# Side-chain chemistry at the interface between a minibinder and a phage head-tail adaptor

A surface that mixes exposed hydrocarbon with charge poses a double problem: a binder must cover the nonpolar groups while compensating any polar groups it shields from water. The site studied here, on a phage head-tail adaptor from Selenomonadales, was of this kind, with valines, leucines and isoleucines lying among acidic, basic and aromatic residues.

Target sequence: MIIGRMKWRITLLRPVKTPDGMGGSKTTYQPVGKVWAEFRNPNVKEIPAVGTVVGDLVRLMSIRRRTDIKRGWRAQNEGRTYDVLHTYDIDRETTVIVCREVVY

Starting binder, a helical design of 68 residues: QREYERAVGRLKARFKREGPSRALLRALRRQHREIRRDRRGSPVVRKQLLAILQVLRDENEERLAAQQ

Predicted complex (target, then binder):
Amino acid sequence: MIIGRMKWRITLLRPVKTPDGMGGSKTTYQPVGKVWAEFRNPNVKEIPAVGTVVGDLVRLMSIRRRTDIKRGWRAQNEGRTYDVLHTYDIDRETTVIVCREVVY
Amino acid sequence: QREYERAVGRLKARFKREGPSRALLRALRRQHREIRRDRRGSPVVRKQLLAILQVLRDENEERLAAQQ
Repeated sequence: MIIGRMKWRITLLRPVKTPDGMGGSKTTYQPVGKVWAEFRNPNVKEIPAVGTVVGDLVRLMSIRRRTDIKRGWRAQNEGRTYDVLHTYDIDRETTVIVCREVVY
Repeated sequence: QREYERAVGRLKARFKREGPSRALLRALRRQHREIRRDRRGSPVVRKQLLAILQVLRDENEERLAAQQ
């Protein structure tokens, strides 16, 4: 397929750990900003939805290149939330976010 | 590169079947190293395979840590 994917508006969320008053910490999420993303089809056919890590489909999102997004961040789009699992640069202009939808 | 795709698929299936283990983590690290060193073939496919292996390694490590 040569036709590009529709661009999706996502909100990036940075994890913030705060003390809970008992010697531990809590994770909350601070919005960092919104970016355009494209959901990508995987190039590797042997990594199907079946047998996903923790049972969920891993999704690939492409955004303009940046270096601050890490495992533990989240992305939101239209009421759906995604945990960032890993990021890598596919080229000099594009970062791929490997993520999994959060199920509450 | 078809061989690497199958190998990663088998490791993913093993993780789902057996759960986390240090033996599986060692196998994941070995496969990651082998694919990283082999620059033949598609860079796009190689990068995607390495990313998937990194996810599996991180999940394995996190679940092992949670068992303490």

All structures and binding outcomes described here came from a model, and none was measured. At each step, substitutions were made in the best design so far, called the reference, and the variant was compared with it. Substitutions always refer to the binder, and target residues are identified as such.

## 1. V44I+V55N+E62D

With V44I+V55N+E62D, all in helix 3, computed binding went down sharply. In the starting design, binder V44 had rested against target N43 and I90, V55 had touched target L85, and E62 had formed a salt bridge with target R71. The variant could not be placed reliably, so its contacts were unknown. A polar amide beside leucine and a shorter acid reaching for arginine were both plausible liabilities. The starting design remained the reference.

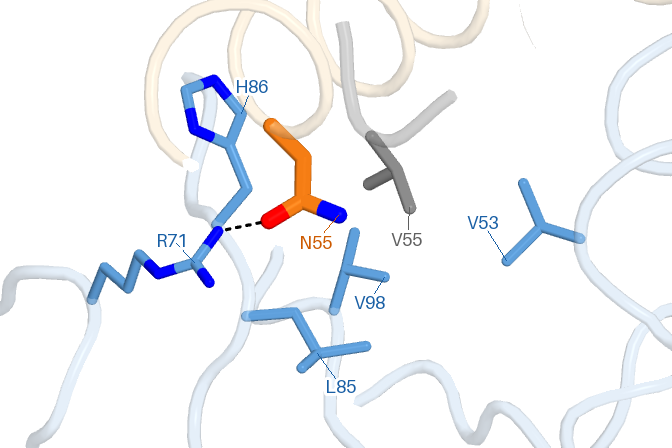
V55N is shown near target V53, L85, H86 and V98, with the old side chain in gray, the new one in orange and target residues in blue. In every panel, a dashed line is a polar contact in that particular model; the text goes by what most predictions agree on, which may be fewer bonds.

## 2. K12A+F15Y+R63K

K12A+F15Y+R63K made the modelled interaction stronger, and the variant became the reference. In helix 1, K12 had lain against target T52, whereas A12 only grazed target V53, V54 and L57. The binder shifted, bringing its V8 onto target V50 and its K16 onto target L57 and into a salt bridge with target D56. Binder E59 lost its bridge to target R71.

Positions 15 and 63 made no lasting contact before or after. Removing the long lysine may have let helix 1 settle differently, but the three contributions could not be separated.

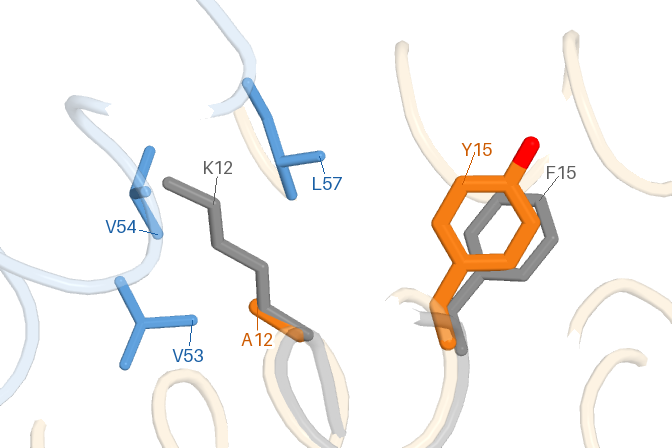
K12A and F15Y are shown with target V53, V54 and L57, the old binder overlaid on the new pose.

## 3. L49M+E59G

The modelled interaction got weaker with L49M+E59G, and the pair was dropped. Binder position 49 stayed marginal, trading a light touch on target I47 for similar ones on target N43 and V44. G59 gave up the salt bridge from E59 to target R100. Binder V8 also left target V50, although R2 gained contact with target E46, and Q48 with target P42 and N43. The lost charge pair and the low helix propensity of glycine were the likeliest costs.

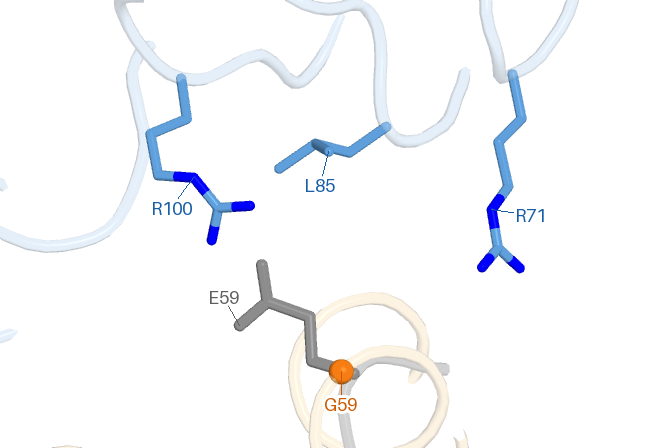
E59G is shown with target R71, L85 and R100.

## 4. E5R+A51V

After E5R+A51V, computed binding fell far below that of the reference. In helix 1, position 5 moved from target I47 to target V44. In helix 3, V51 kept the contact that alanine had made with target Y88 and added target H86. The binder shifted, and its K47 lost a hydrogen bond to the backbone of target D89. A branched side chain may have crowded helix 3 against the target strand, although the arginine could also have contributed.

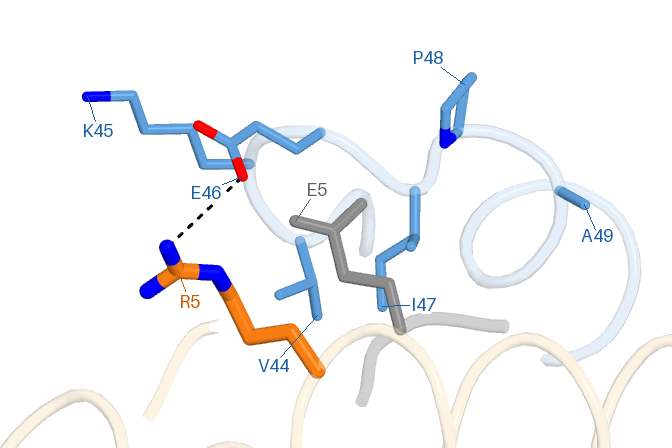
E5R is shown beside the target segment from V44 to A49.

## 5. K47Y

K47Y alone made the modelled interaction much weaker. This helix 3 lysine had lain along target Y88 while hydrogen bonding to the backbone of target D89 and I90. Tyrosine preserved the packing but not the hydrogen bonds, and binder V55 lost contact with target V98. The position therefore seemed to need what lysine combines: a flexible hydrocarbon stem and an ammonium tip able to donate to backbone carbonyls.

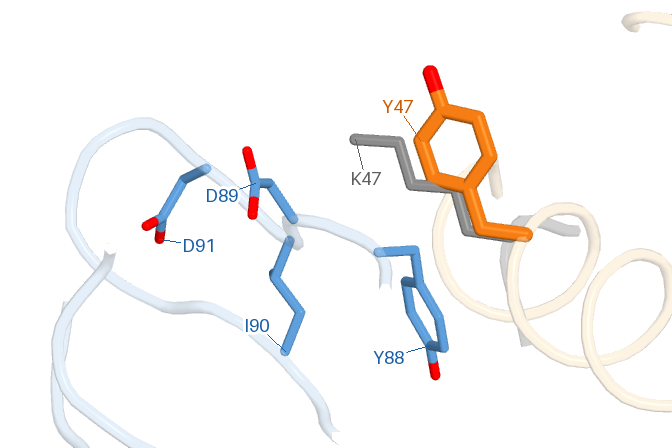
K47Y is shown with target Y88, D89, I90 and D91.

## 6. V55A+D58E

Computed binding went down steeply with V55A+D58E. In the reference, V55 had covered target L85 and V98, and D58, a helical turn away, had paired with target R71. No dependable pose emerged for the variant. Alanine probably left the nonpolar patch underfilled, and the longer acid may have fitted the arginine poorly, but neither effect was isolated.

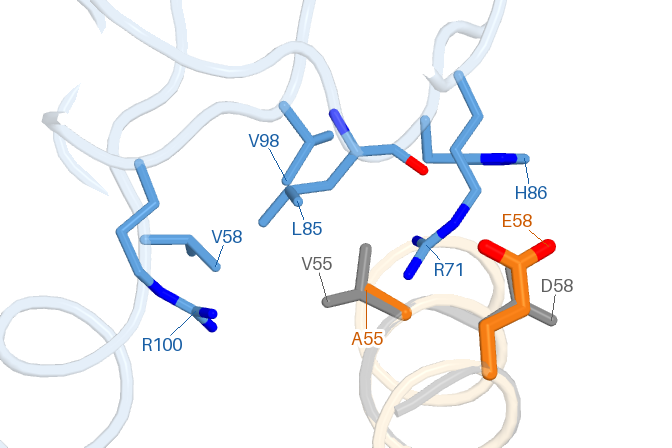
V55A+D58E is overlaid on the earlier pose, near target R71, L85, V98 and R100.

## 7. A12S+Q48E+E59P

A12S+Q48E+E59P gave a far weaker modelled interaction. S12, like the alanine before it, only brushed the target. Q48 had touched target I47 and L60, while E48 met target P42, N43 and L60 and hydrogen bonded to target N43 and V44. P59 lost the salt bridge to target R100, and in the shifted pose binder V55 left target V98. Proline lacks the amide hydrogen that a helix relies on, which made it the leading suspect, though the combined result could not establish this.

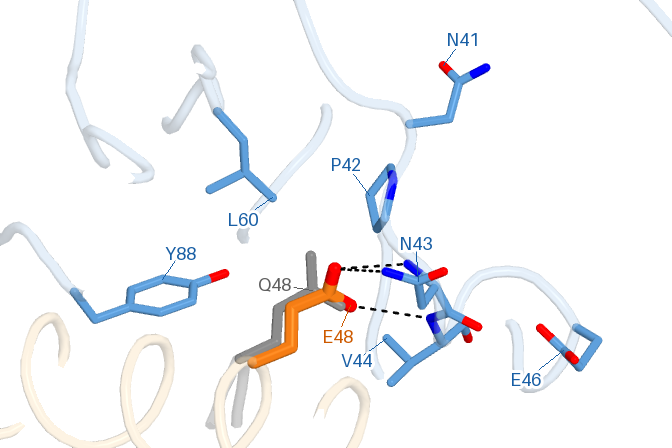
Q48E is shown among target P42, N43, V44, L60 and Y88.

## 8. E62Y

The single substitution E62Y sent computed binding far down. E62, late in helix 3, had formed a salt bridge with target R71, and the tyrosine variant had no reliable binding geometry. A neutral ring could not supply that charge pairing. Together with step 1, which included aspartate here, the result suggested that the charge of glutamate mattered, and possibly its reach.

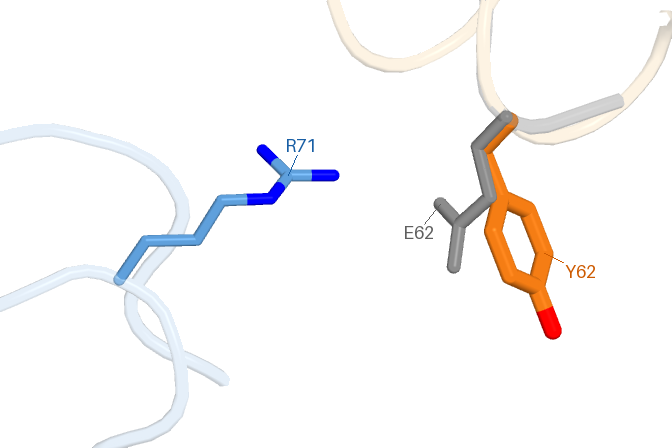
E62Y is overlaid on the earlier pose beside target R71.

## 9. A51N+E59R

When A51N+E59R was introduced, the modelled interaction became much weaker. N51 retained contact with target Y88 and added a hydrogen bond to target H86. R59 reached target L57 but placed a positive charge near target R100, the former partner of E59. The binder moved, separating its K16 from target D56 and L57. Charge repulsion and extra bulk at position 51 could each have outweighed the new hydrogen bond.

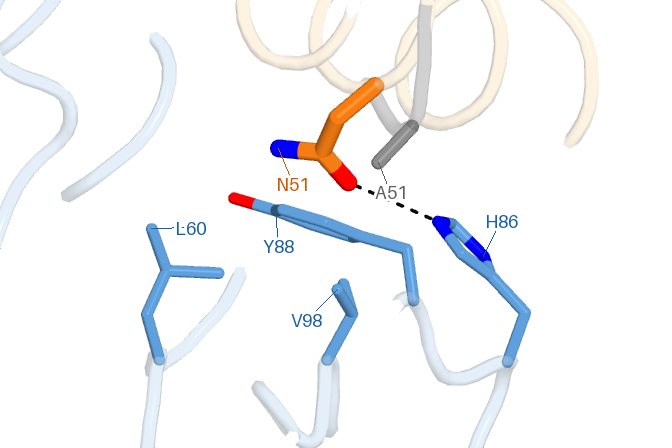
A51N is shown with target L60, H86, Y88 and V98.

## 10. K16M

K16M left computed binding essentially unchanged, and the reference was kept. Lysine had contacted target V53 and L57 and paired with target D56, whereas methionine touched only L57. Binder V8 also lost target V50. The salt bridge apparently contributed little net benefit, as is common for charge pairs that compete with water.

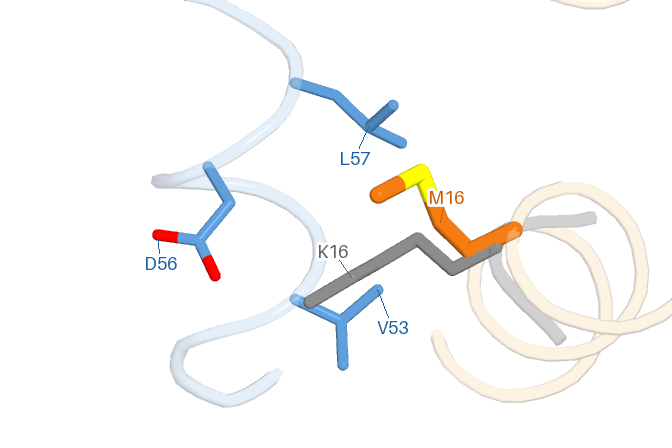
K16M is shown with target V53, D56 and L57.

## 11. A51R

With A51R, computed binding went down by a wide margin. Alanine had sat against target Y88, and the arginine variant could not be positioned with confidence. Valine and asparagine had accompanied large losses here, but this step isolated the position. The simplest inference was that helix 3 approached the target too closely to admit much more than a methyl group.

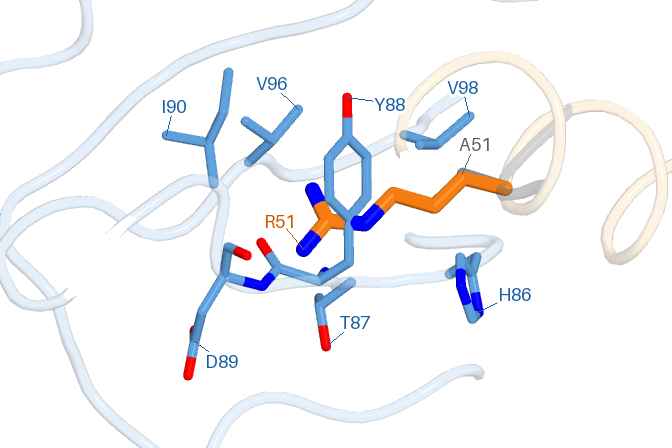
A51R is overlaid on the earlier pose, near target H86, Y88, I90, V96 and V98.

## 12. K16I

The modelled interaction held about steady with K16I, which was not adopted. Isoleucine preserved the packing against target V53 and L57 without the bridge to target D56, and binder V8 again left target V50. As with methionine, nonpolar contact seemed sufficient at this position.

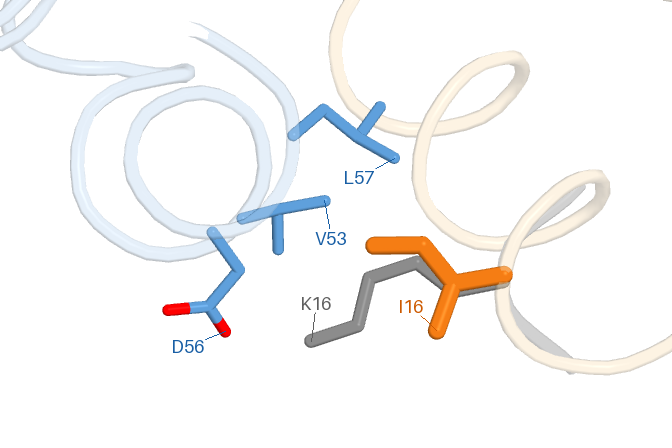
K16I is shown with target V53, D56 and L57.

## 13. E5K+R57I

Computed binding went up with E5K+R57I, and both substitutions entered the reference. E5 had simply leaned on target I47. K5 formed a salt bridge with target E46, hydrogen bonded to the backbone of target N43 and lay against target V44, while binder V8 lost target V50.

Reversing the charge near a target acid offered a natural explanation, which would point to A51V as the main cost in step 4. However, an indirect effect of R57I could not be excluded, even though neither residue at 57 made persistent contact.

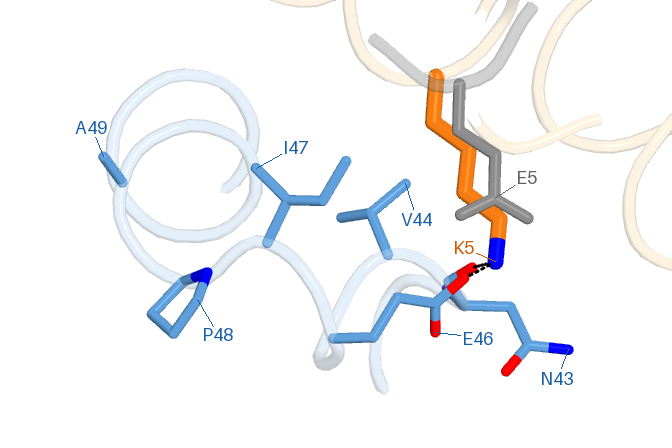
E5K is shown with target N43, V44, E46 and I47.

## 14. E59W

E59W weakened the modelled interaction, so glutamate was retained. Tryptophan spread across target L57, V58, L85 and R100, but forfeited the salt bridge to that arginine. Broader contact apparently did not repay the lost charge pairing, consistent with the declines in variants carrying glycine, proline or arginine here.

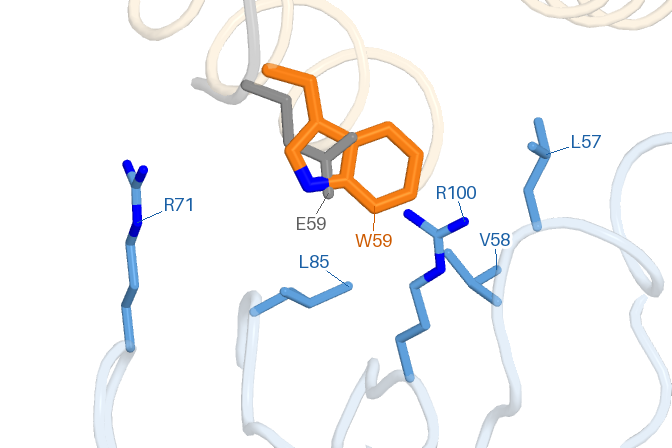
E59W is shown with target L57, V58, R71, L85 and R100.

## 15. Q48E

Made on its own, Q48E strengthened the modelled interaction and was carried forward. In the reference, Q48 already touched target P42, N43 and L60 and hydrogen bonded to the N43 backbone. Glutamate kept these contacts and added hydrogen bonds to the target V44 backbone and N43 side chain. Binder K5 also gained target I47, and A13 gained target V53.

A carboxylate accepts hydrogen bonds through both oxygens, which probably suited the amide groups at the start of this target helix. The loss in step 7 thus more likely arose from the accompanying substitutions.

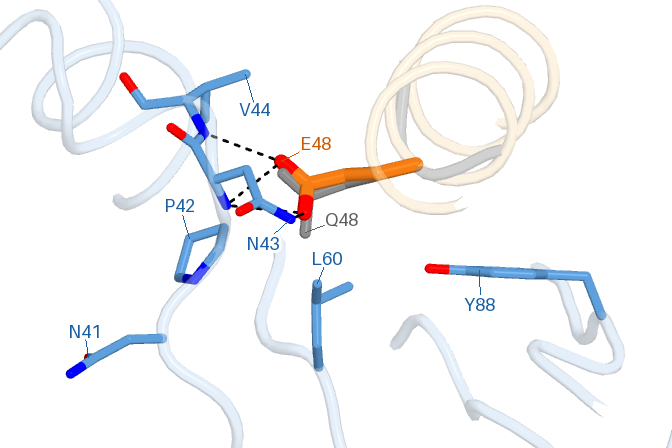
Q48E is shown with target N41, P42, N43, V44, L60 and Y88.

## 16. A13L

A13L produced no appreciable change in computed binding, and alanine stayed. Either residue at this helix 1 position contacted target V53 alone. The larger side chain found no further partner, suggesting that there was room here but little to gain from filling it.

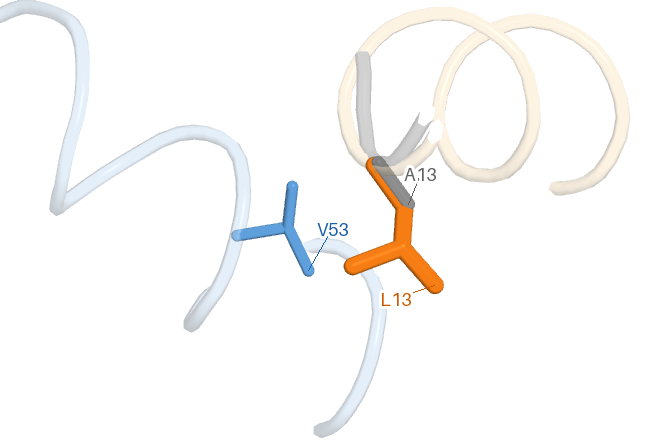
A13L is shown beside target V53.

## 17. K47I+I52Q

Under K47I+I52Q the modelled interaction got far weaker, and the reference stood. The new isoleucine touched target Y88, I90 and V96 but could not reproduce the hydrogen bonds from lysine to the target D89 and I90 backbone. Binder position 52 moved from target V54 to target I47 and V50. The pose shifted, and binder K5 lost its bridge to target E46. The result echoed K47Y, although placing a polar glutamine among nonpolar residues may have added to the cost.

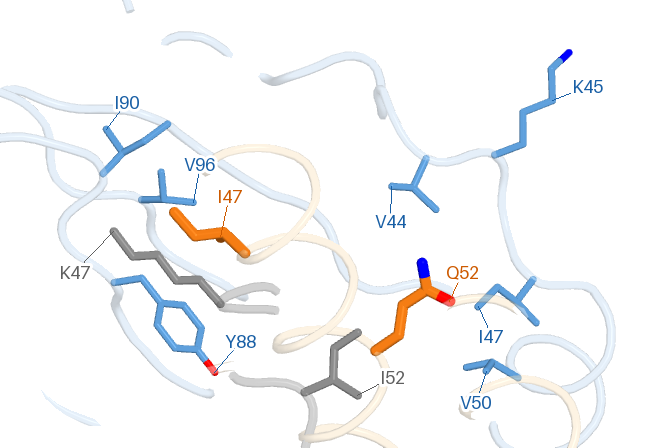
K47I+I52Q is shown with target I47, V50, Y88, I90 and V96.

## The resulting design and the preferences of the site

The best design was the reference established in step 15, carrying E5K+K12A+F15Y+Q48E+R57I+R63K. Its computed binding was far stronger than that of the starting design, and its interface was predicted with confidence.

Final sequence: QREYKRAVGRLAARYKREGPSRALLRALRRQHREIRRDRRGSPVVRKELLAILQVLIDENEEKLAAQQ

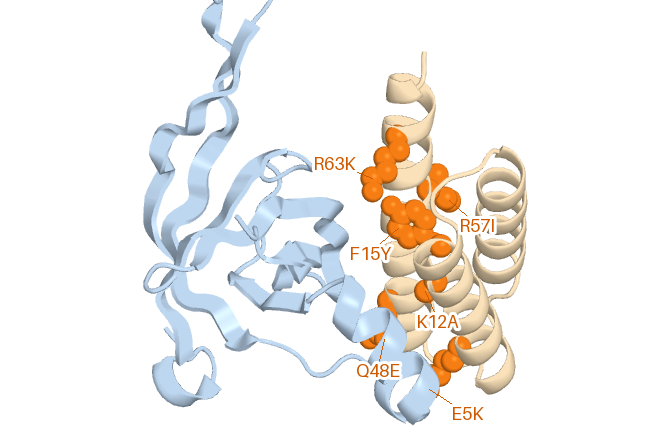
The final complex is shown with the target in pale blue, the binder in pale orange and side chains that differ from the start as orange spheres.

The predictions favored an interface carried mainly by binder helix 3. At one end, K47 and E48 supplied a donor and an acceptor for the target backbone. In the middle, a small A51 fitted against target Y88, while nonpolar I52 met target V54 and V55 met target L85 and V98. At the other end, the acids D58, E59 and E62 faced target R71 and R100. Single substitutions supported the preferences at 47, 48, 51, 59 and 62, whereas those at 52, 55 and 58 rested on combined changes.

On helix 1, the favored designs had lysine at 5, near target E46, and alanine at 12, though neither was tested alone. Positions 13 and 16 tolerated the nonpolar replacements tried. The predictions disfavored bulk at 51, removal or reversal of the negative charges facing the arginines, and probably helix-breaking residues in helix 3. They also disfavored exchanging the polar interactions at 47 or 59 for hydrophobic packing, even when the new side chain touched more of the target.